# An antibody Fv against a Phyllobacterium response regulator

Our target was a DNA-binding response regulator of the OmpR family from Phyllobacterium, possibly just one domain of it: MTHLSKILIIVPDRGFRRSIEFALEVEGYKAVSFSTMDAASDEIQASKADCAVIDETALKNDSASWNTLRHVPIPVIMLVDRAHPFPEASFVRFLIKPVFGNALITEIRKLTGDKPDPSDTSLRENP

Our starting binder was this antibody Fv: VH: EVQLVESGGGLVQPGGSLRLSCAASGFTFSDYQMHWVRQAPGKGLEWVAAIVLILGFSYYADSVKGRFTISADTSKNTAYLQMNSLRAEDTAVYYCSRSESKYPLDVWGQGTLVTVSS VL: DIQMTQSPSSLSASVGDRVTITCRASQDIDNSLAWYQQKPGKAPKLLIYSADDLASGVPSRFSGSRSGTDFTLTISSLQPEDFATYYCQQGYRGLLTFGQGTKVEIK

Folding the sequences together gives this model.
């Protein structure tokens, strides 16, 4: 029995969202994607995914929206345009866009404890 | 109208190099992922490479890894396949194609023939 | 790697026949399967995605179905323009893989 990690993707921009789906699925993850936090609400509350990748553009830029991340029951990787001081988000990891290379995959592996299957070493990164 | 047009195929000796181009038009290039698929004469389809434009990831079939490089220039709406250390078994028609996510390959170019022969 | 095994490798049929082509995945791929048609000297053309969704502009005589890891392309009444080679392709996980193709020939 092989149980592959499930990753939620919440990214409003369609091209970016689809790109992340592609990369995660090549790496062997199950990717479930949404354009808004509201659309993802049921999946988040089900707590069955191993982590969520959320673009900050899916949140309003106010403290109430960011505070809701404290109640997300799974680990979160936030994609941000620049470094933010988020004092209430120690359980949240940040990646500054544009995201290149293995940065996203590396953070997901840290949060899920997954290691790539040796057979999945076909990946070749562009600089 | 959505189009993909390949160019750059030709006759090349074993060990040689060739660069294929795939010019895209009629759609927002950065919304899609670009692929190369090849077909040896009389044979089936073989997926070769893909580039995930926004993330900058490239993926390759084992048969071409280390010899081929896929790239793109979003300002020119063009994908490329740099083929080095060519072998006789690389002889094929090379198609470019696009996908929104990982699949399906919904639009294909007409193909460009690469012949690797002494 | 997910292997896709098509059967038959070729078949002969007459205009008006019902034709079925099967593709078996080596493991569960959910609905992540596409079918393509390729005529000699032409690029492949997408027919079906998500196992049973018809691509835009594809005639309704084409249909797809799934039973577990077995996928079927059906042409309900074969037309002269349907003599071609058909490929399945999985897009579930890992790298993309094609079946080996099924050539449909005139009887």
């Amino acid at each position: 029995m092989t149980h592959l990690s499930k990753i939620l993707i919440i990214v409003p921009d369609r091209g970016f969202r689809r790109s992340i789906e592609f990369a995660l699925e090549v790496e062997g993850y199950k990717a479930v994607s949404f354009s808004t936090m509201d659309a993802a609400s049921d999946e988040i509350q089900a707590s069955k995914a191993d982590c969520a990748v959320i673009d900050e553009t899916a949140l309003k830029n106010d403290s109430a929206s960011w505070n809701t991340l404290r109640h997300v029951p799974i680990p979160v990787i936030m994609l941000v345009d620049r470094a933010h001081p988020f004092p209430e988000a120690s359980f949240v990891r940040f990646l500054i866009k544009p995201v290149f290379g293995n940065a996203l995959i590396t953070e997901i592996r840290k949060l899920t404890g997954d290691k790539p299957d040796p057979s999945d070493t076909s990946l070749r990164e562009n600089p | 109208e959505v189009q993909l047009v390949e160019s750059g195929g030709g006759l090349v000796q074993p060990g040689g190099s060739l660069r294929l181009s795939c010019a895209a038009s009629g759609f927002t290039f950065s919304d899609y992922q670009m692929h190369w698929v090849r077909q040896a004469p009389g044979k089936g389809l073989e997926w070769v490479a893909a580039i995930v434009l926004i993330l900058g990831f490239s993926y390759y079939a084992d048969s071409v890894k280390g010899r081929f490089t896929i790239s793109a220039d979003t300002s020119k709406n063009t994908a490329y396949l740099q083929m080095n250390s060519l072998r006789a078994e690389d002889t094929a028609v090379y198609y470019c194609s696009r996908s929104e996510s990982k699949y399906p390959l919904d639009v294909w170019g007409q193909g460009t023939l690469v012949t690797v022969s002494s | 790697d997910i292997q896709m095994t098509q059967s038959p490798s070729s078949l002969s049929a007459s205009v008006g026949d019902r034709v079925t082509i099967t593709c078996r995945a080596s493991q569960d791929i959910d609905n992540s399967l596409a079918w393509y048609q390729q005529k000699p000297g032409k690029a492949p053309k997408l027919l079906i995605y998500s196992a049973d969704d018809l691509a835009s502009g594809v005639p309704s005589r084409f249909s797809g179905s799934r039973s577990g890891t077995d996928f079927t392309l059906t042409i309900s009444s074969l037309q002269p323009e349907d003599f071609a080679t058909y490929y399945c392709q999985q897009g579930y996980r890992g790298l993309l893989t094609f079946g080996q193709g099924t050539k449909v020939e005139i009887k």

The site centred on a target helix running from Arg14 to Glu27, with the stretch around Gly101 alongside. The Fv's CDR-H2 lay across the helix's hydrophobic face, CDR-H3 reached its charged residues, and CDR-L3 met its far end.

All the structures and binding effects I'll describe were inferred by computation, not observed. Numbering runs sequentially along each chain; binder residues are marked VH or VL, and the others are the target's. Each trial was built on, and compared with, the best design so far, which I'll call the working design.

## CDR-H2 and the hydrophobic face

In trial 1, VH F57V/S58T was predicted to outperform the starting binder. VH Phe57 had spread over Ala23, Gly101, Asn102, Leu123 and Glu125, whereas valine packed only against Gly101. VH Ser58 had hydrogen-bonded to Arg124 and Asn126 in the target's tail, while threonine found no steady partner. VH Asp31 also lost its salt bridge to Arg14. Those losses don't explain the gain, and neither mutation can take sole credit. Both entered the working design.

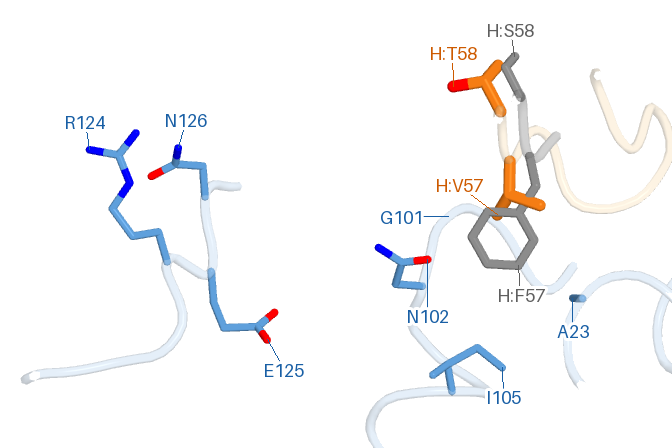
VH F57V/S58T near target Ala23, Gly101, Asn102 and Arg124 to Asn126, with old side chains gray, new ones orange and target residues blue. These views use one predicted model apiece and draw its polar contacts as dashes; the description keeps to bonds found in a majority of the models.

Trial 2, VH L55F with VL Y92E, was likely to be highly detrimental to binding. VH Leu55 had rested on Phe16 and Ser19, and VL Tyr92 on Leu4; the variant could not be placed reliably. A rigid ring may have crowded the first spot, or the new charge may have disturbed the second.

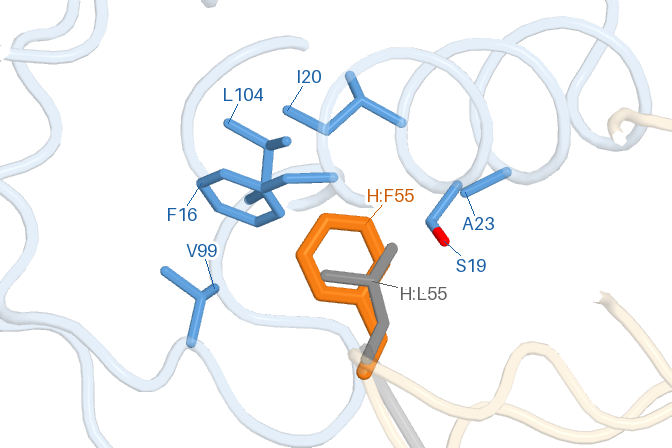
VH L55F with target Phe16, Ser19, Ile20 and Ala23.

I'd call trial 3, VH L55N, a heavy loser for predicted binding. The leucine's packing on Phe16 and Ser19 gave way to an uncertain pose. Asparagine is close to leucine in size but polar, which suggests that this patch needed a hydrophobic partner.

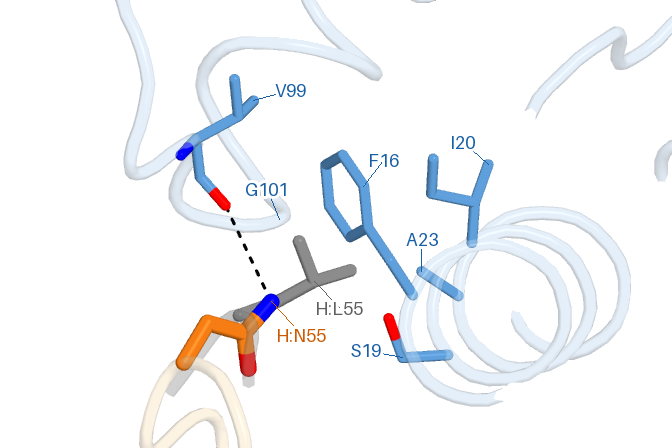
VH L55N with target Phe16, Ser19, Ile20 and Val99.

## Around Phe22 and Val26

Trial 4 introduced VH Y59S/K102R, and the computed hold on the target became much looser. Both original side chains had leaned on Phe22 and Val26, and no dependable complex emerged without them. Serine gives up a broad aromatic surface and arginine has a bulkier tip than lysine, so either could have been responsible.

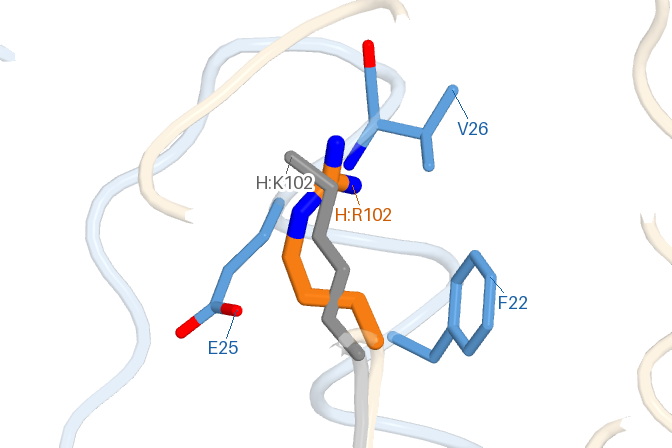
VH K102R by target Phe22, Glu25 and Val26, with the variant laid onto the earlier design's pose.

With VL L95F, in trial 5, the modelled complex seemed more loosely bound. The leucine had only grazed Val26, and the larger ring made no lasting target contact. VH Leu55 picked up packing on Gly101, so the contacts offer little explanation for the decline.

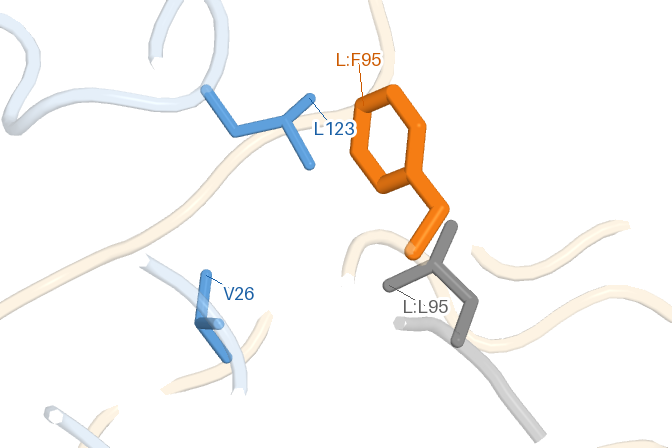
VL L95F with target Val26 and Leu123.

Trial 6 tested VH S99Y, and the prediction left the working design by far the better binder. The small serine had just brushed Phe22; with tyrosine, the pose became unreliable. Probably there was no room for a ring at the base of CDR-H3.

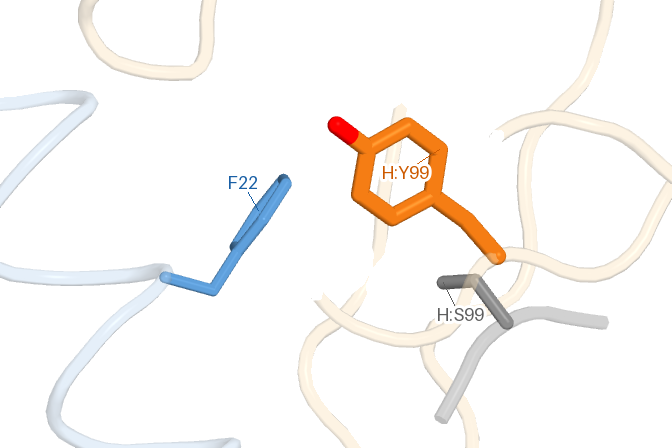
VH S99Y with target Phe22.

## The heavy-chain loops and the edge of CDR-L3

Trial 7, VH V57M, was likely beneficial for binding. Both residues packed on Gly101, so no new partner accounts for the gain. Glycine leaves its backbone accessible, and flexible methionine may have settled against it better than branched valine. Methionine joined the working design.

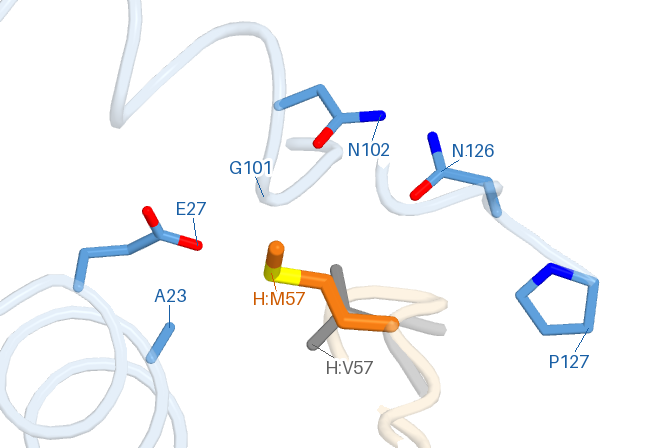
VH V57M with target Ala23, Glu27, Gly101 and Asn102.

I'd rate trial 8, VH T58M/S101F, a large predicted loss. VH Thr58 had skimmed Glu125, and methionine merely skimmed more of the tail. VH Ser101 had packed on Arg18 and hydrogen-bonded to Glu21; phenylalanine lay against Glu21, Phe22 and Glu25 instead. Trading a hydroxyl for a nonpolar ring beside two carboxylates was plausibly costly, though that mutation wasn't tested alone.

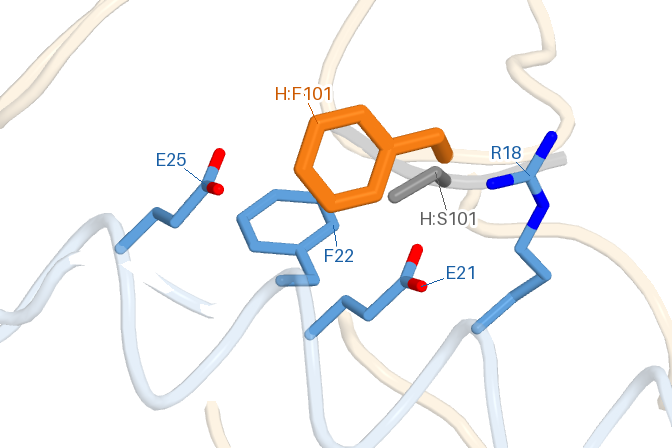
VH S101F with target Arg18, Glu21, Phe22 and Glu25.

In trial 9 the change was VL R93Y, and the predicted grip was neither tighter nor looser. Arginine had contacted Leu4, Gly28, Tyr29 and Lys30, with a hydrogen bond to the Tyr29 backbone. Tyrosine kept only the packing on Tyr29 and Lys30, so this edge appeared forgiving. The working design retained arginine.

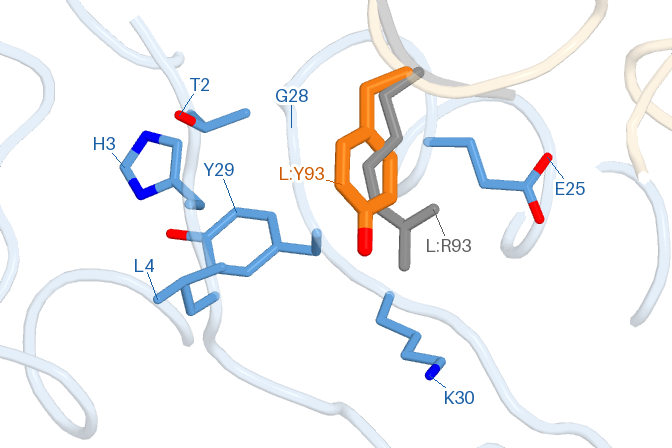
VL R93Y with target Leu4, Gly28, Tyr29 and Lys30.

With VH L55D, in trial 10, the computed complex seemed far more weakly bound. By then VH Leu55 packed on Phe16, Ser19 and Ile20, and its backbone hydrogen-bonded to that of Gly101. Aspartate yielded no trustworthy pose. Burying a charge on that greasy surface would be expensive, consistent with the asparagine result.

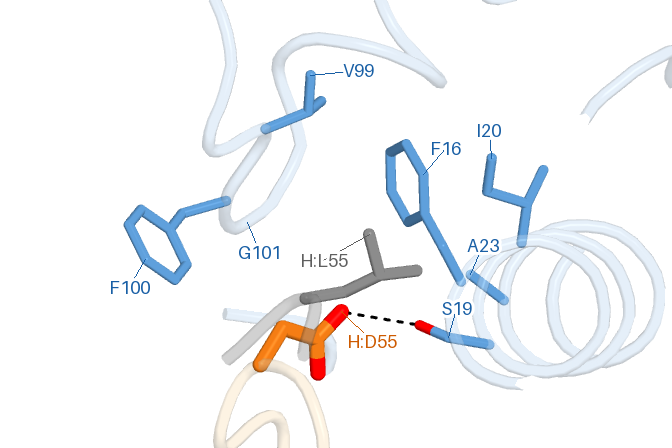
VH L55D with target Phe16, Ser19, Ile20 and Gly101.

Trial 11, VH V52H/G56R, was predicted to fall far behind the working design. VH Val52 had sat against Ser19 and Phe22, while VH Gly56 lightly met Asn126 and Pro127. The variant had no convincing placement. Histidine may have crowded the helix, or losing glycine may have strained the loop's turn.

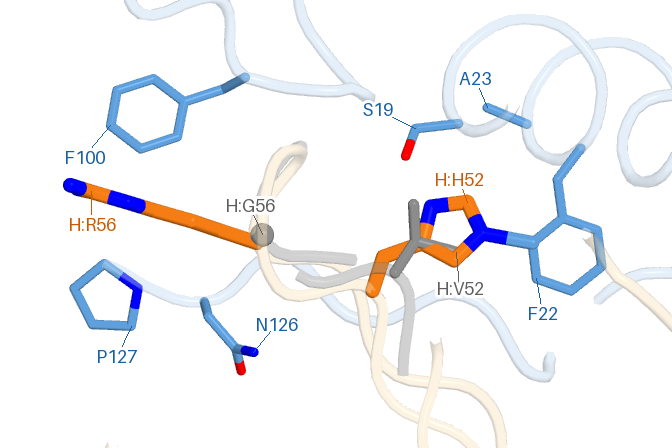
VH V52H/G56R with target Ser19, Phe22, Asn126 and Pro127.

## The CDR3 loops and the middle of the helix

Trial 12, VL Y92P, was expected to benefit binding. The tyrosine had made only glancing contact with Leu4 and Glu25. Proline packed on Phe22 and Glu25, and its backbone hydrogen-bonded to that of Val26.

The heavy chain's contacts shifted too. VH Tyr59 gained a hydrogen bond to Glu27, VH Ser101 packed on Glu21, and VH Lys102 exchanged packing on Phe22 and Val26 for a salt bridge with Glu25. My inference is that the compact, rigid proline let CDR-L3 seat closer to the helix. It was carried into the working design.

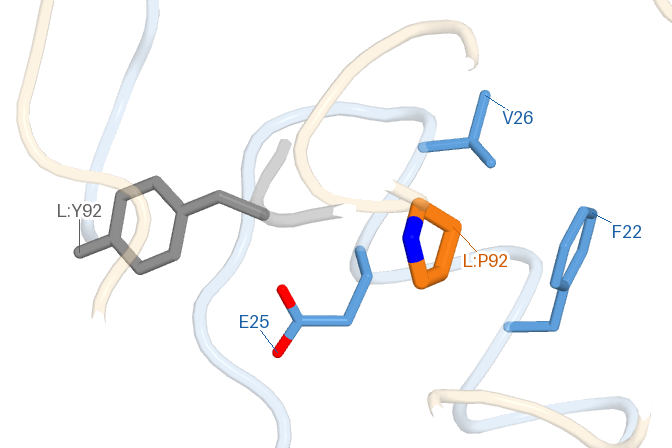
VL Y92P by target Phe22, Glu25 and Val26, with the old binder laid onto the new pose.

I'd call trial 13, VH E100Q, neutral for predicted binding. Glutamine kept the packing on Arg18 but lost the salt bridge to Arg14. That charge pair apparently contributed little, perhaps because water competed for it. Glutamate stayed.

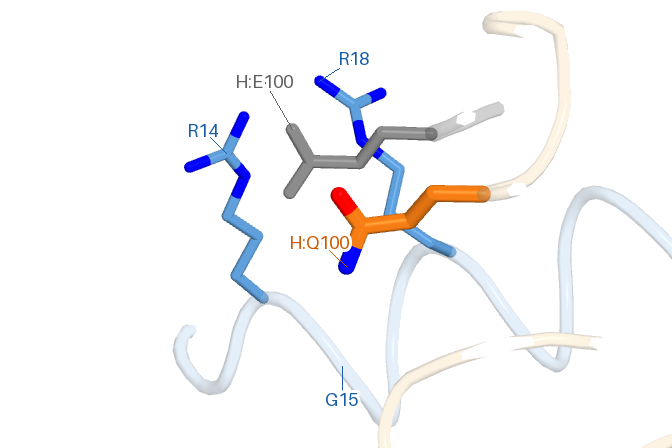
VH E100Q with target Arg14, Gly15 and Arg18.

Trial 14 brought VH Q33Y/M57V, and the modelled hold loosened sharply. VH Gln33 had packed on Phe22 and VH Met57 on Gly101, but the variant's position was uncertain. Valine had supported a bound pose earlier, so I suspect crowding by tyrosine, although the pairing leaves that unproven.

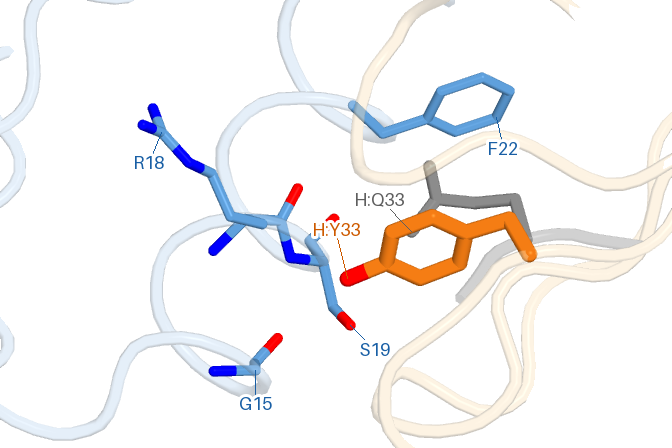
VH Q33Y by target Gly15, Arg18, Ser19 and Phe22, with the variant laid onto the earlier design's pose.

With VH Y103T, in trial 15, the predicted complex seemed about as tightly bound. Tyrosine had only brushed Arg18, and threonine made no consistent contact, so there was apparently little to lose. The mutation wasn't kept.

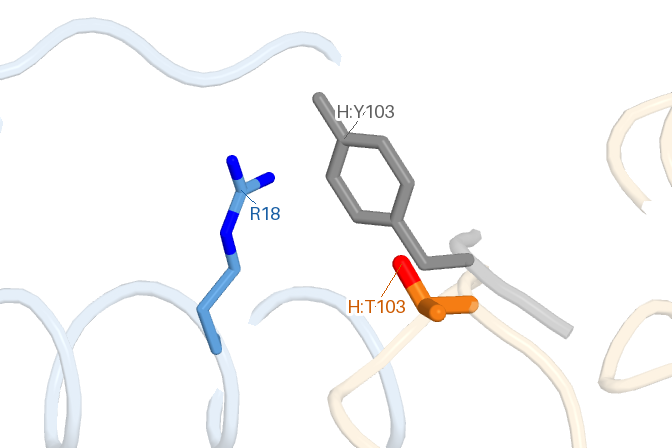
VH Y103T with target Arg18.

In trial 16, VH Q33A/K102R, the working design was predicted to remain much the stronger binder. Alanine still touched Phe22. VH Lys102 had packed on Glu21 and Glu25, formed a salt bridge with Glu25 and hydrogen-bonded to the Ala31 backbone; arginine simply packed on Phe22, Glu25 and Val26. VH Tyr59 and VH Ser101 also lost their hydrogen bonds to Glu27 and Glu21. Keeping the charge did not preserve this network, though the alanine may share the blame.

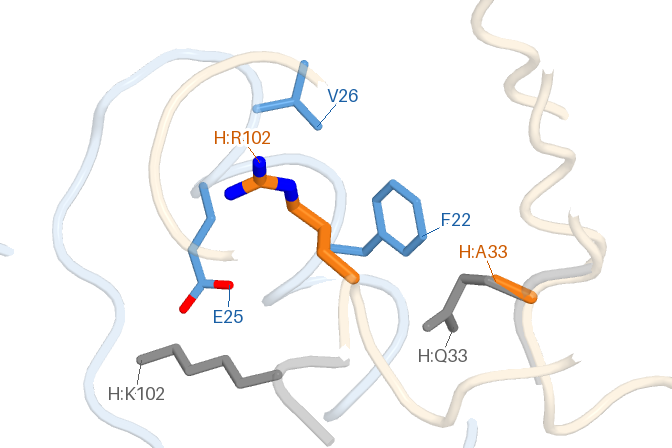
VH Q33A/K102R by target Phe22, Glu25 and Val26, with the old binder laid onto the new pose.

## The interface as a whole

The best design came from trial 12 and carried VH F57M/S58T and VL Y92P. It was predicted to bind far better than the start, with a confidently modelled interface.

Its sequence was: VH: EVQLVESGGGLVQPGGSLRLSCAASGFTFSDYQMHWVRQAPGKGLEWVAAIVLILGMTYYADSVKGRFTISADTSKNTAYLQMNSLRAEDTAVYYCSRSESKYPLDVWGQGTLVTVSS VL: DIQMTQSPSSLSASVGDRVTITCRASQDIDNSLAWYQQKPGKAPKLLIYSADDLASGVPSRFSGSRSGTDFTLTISSLQPEDFATYYCQQGPRGLLTFGQGTKVEIK

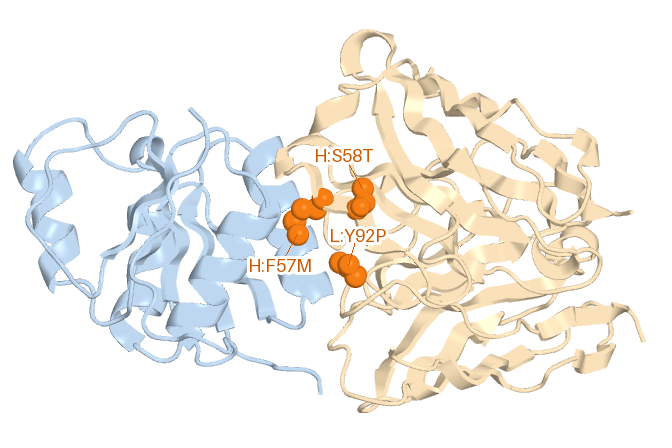
The whole final complex, with the target pale blue, the binder pale orange and side chains that differ from the start as orange spheres.

So what did this target want? The predictions favored leucine at VH 55 against Phe16, Ser19 and Ile20, methionine at VH 57 against Gly101, and proline at VL 92 beside Phe22 and Glu25. Phe22 was also enclosed by VH Gln33, His35, Val52 and Tyr59. On the acidic side, the favored design had VH Ser101, Lys102 and Tyr59 engaging Glu21, Glu25 and Glu27 respectively, although mutations at those positions were only tested in pairs.

VH 100, VH 103 and VL 93 each tolerated the substitution tried. The predictions argued against polar or charged residues at VH 55 and aromatic rings at VH 99 or VL 95, and, less directly, against added bulk around Phe22 or arginine at VH 102.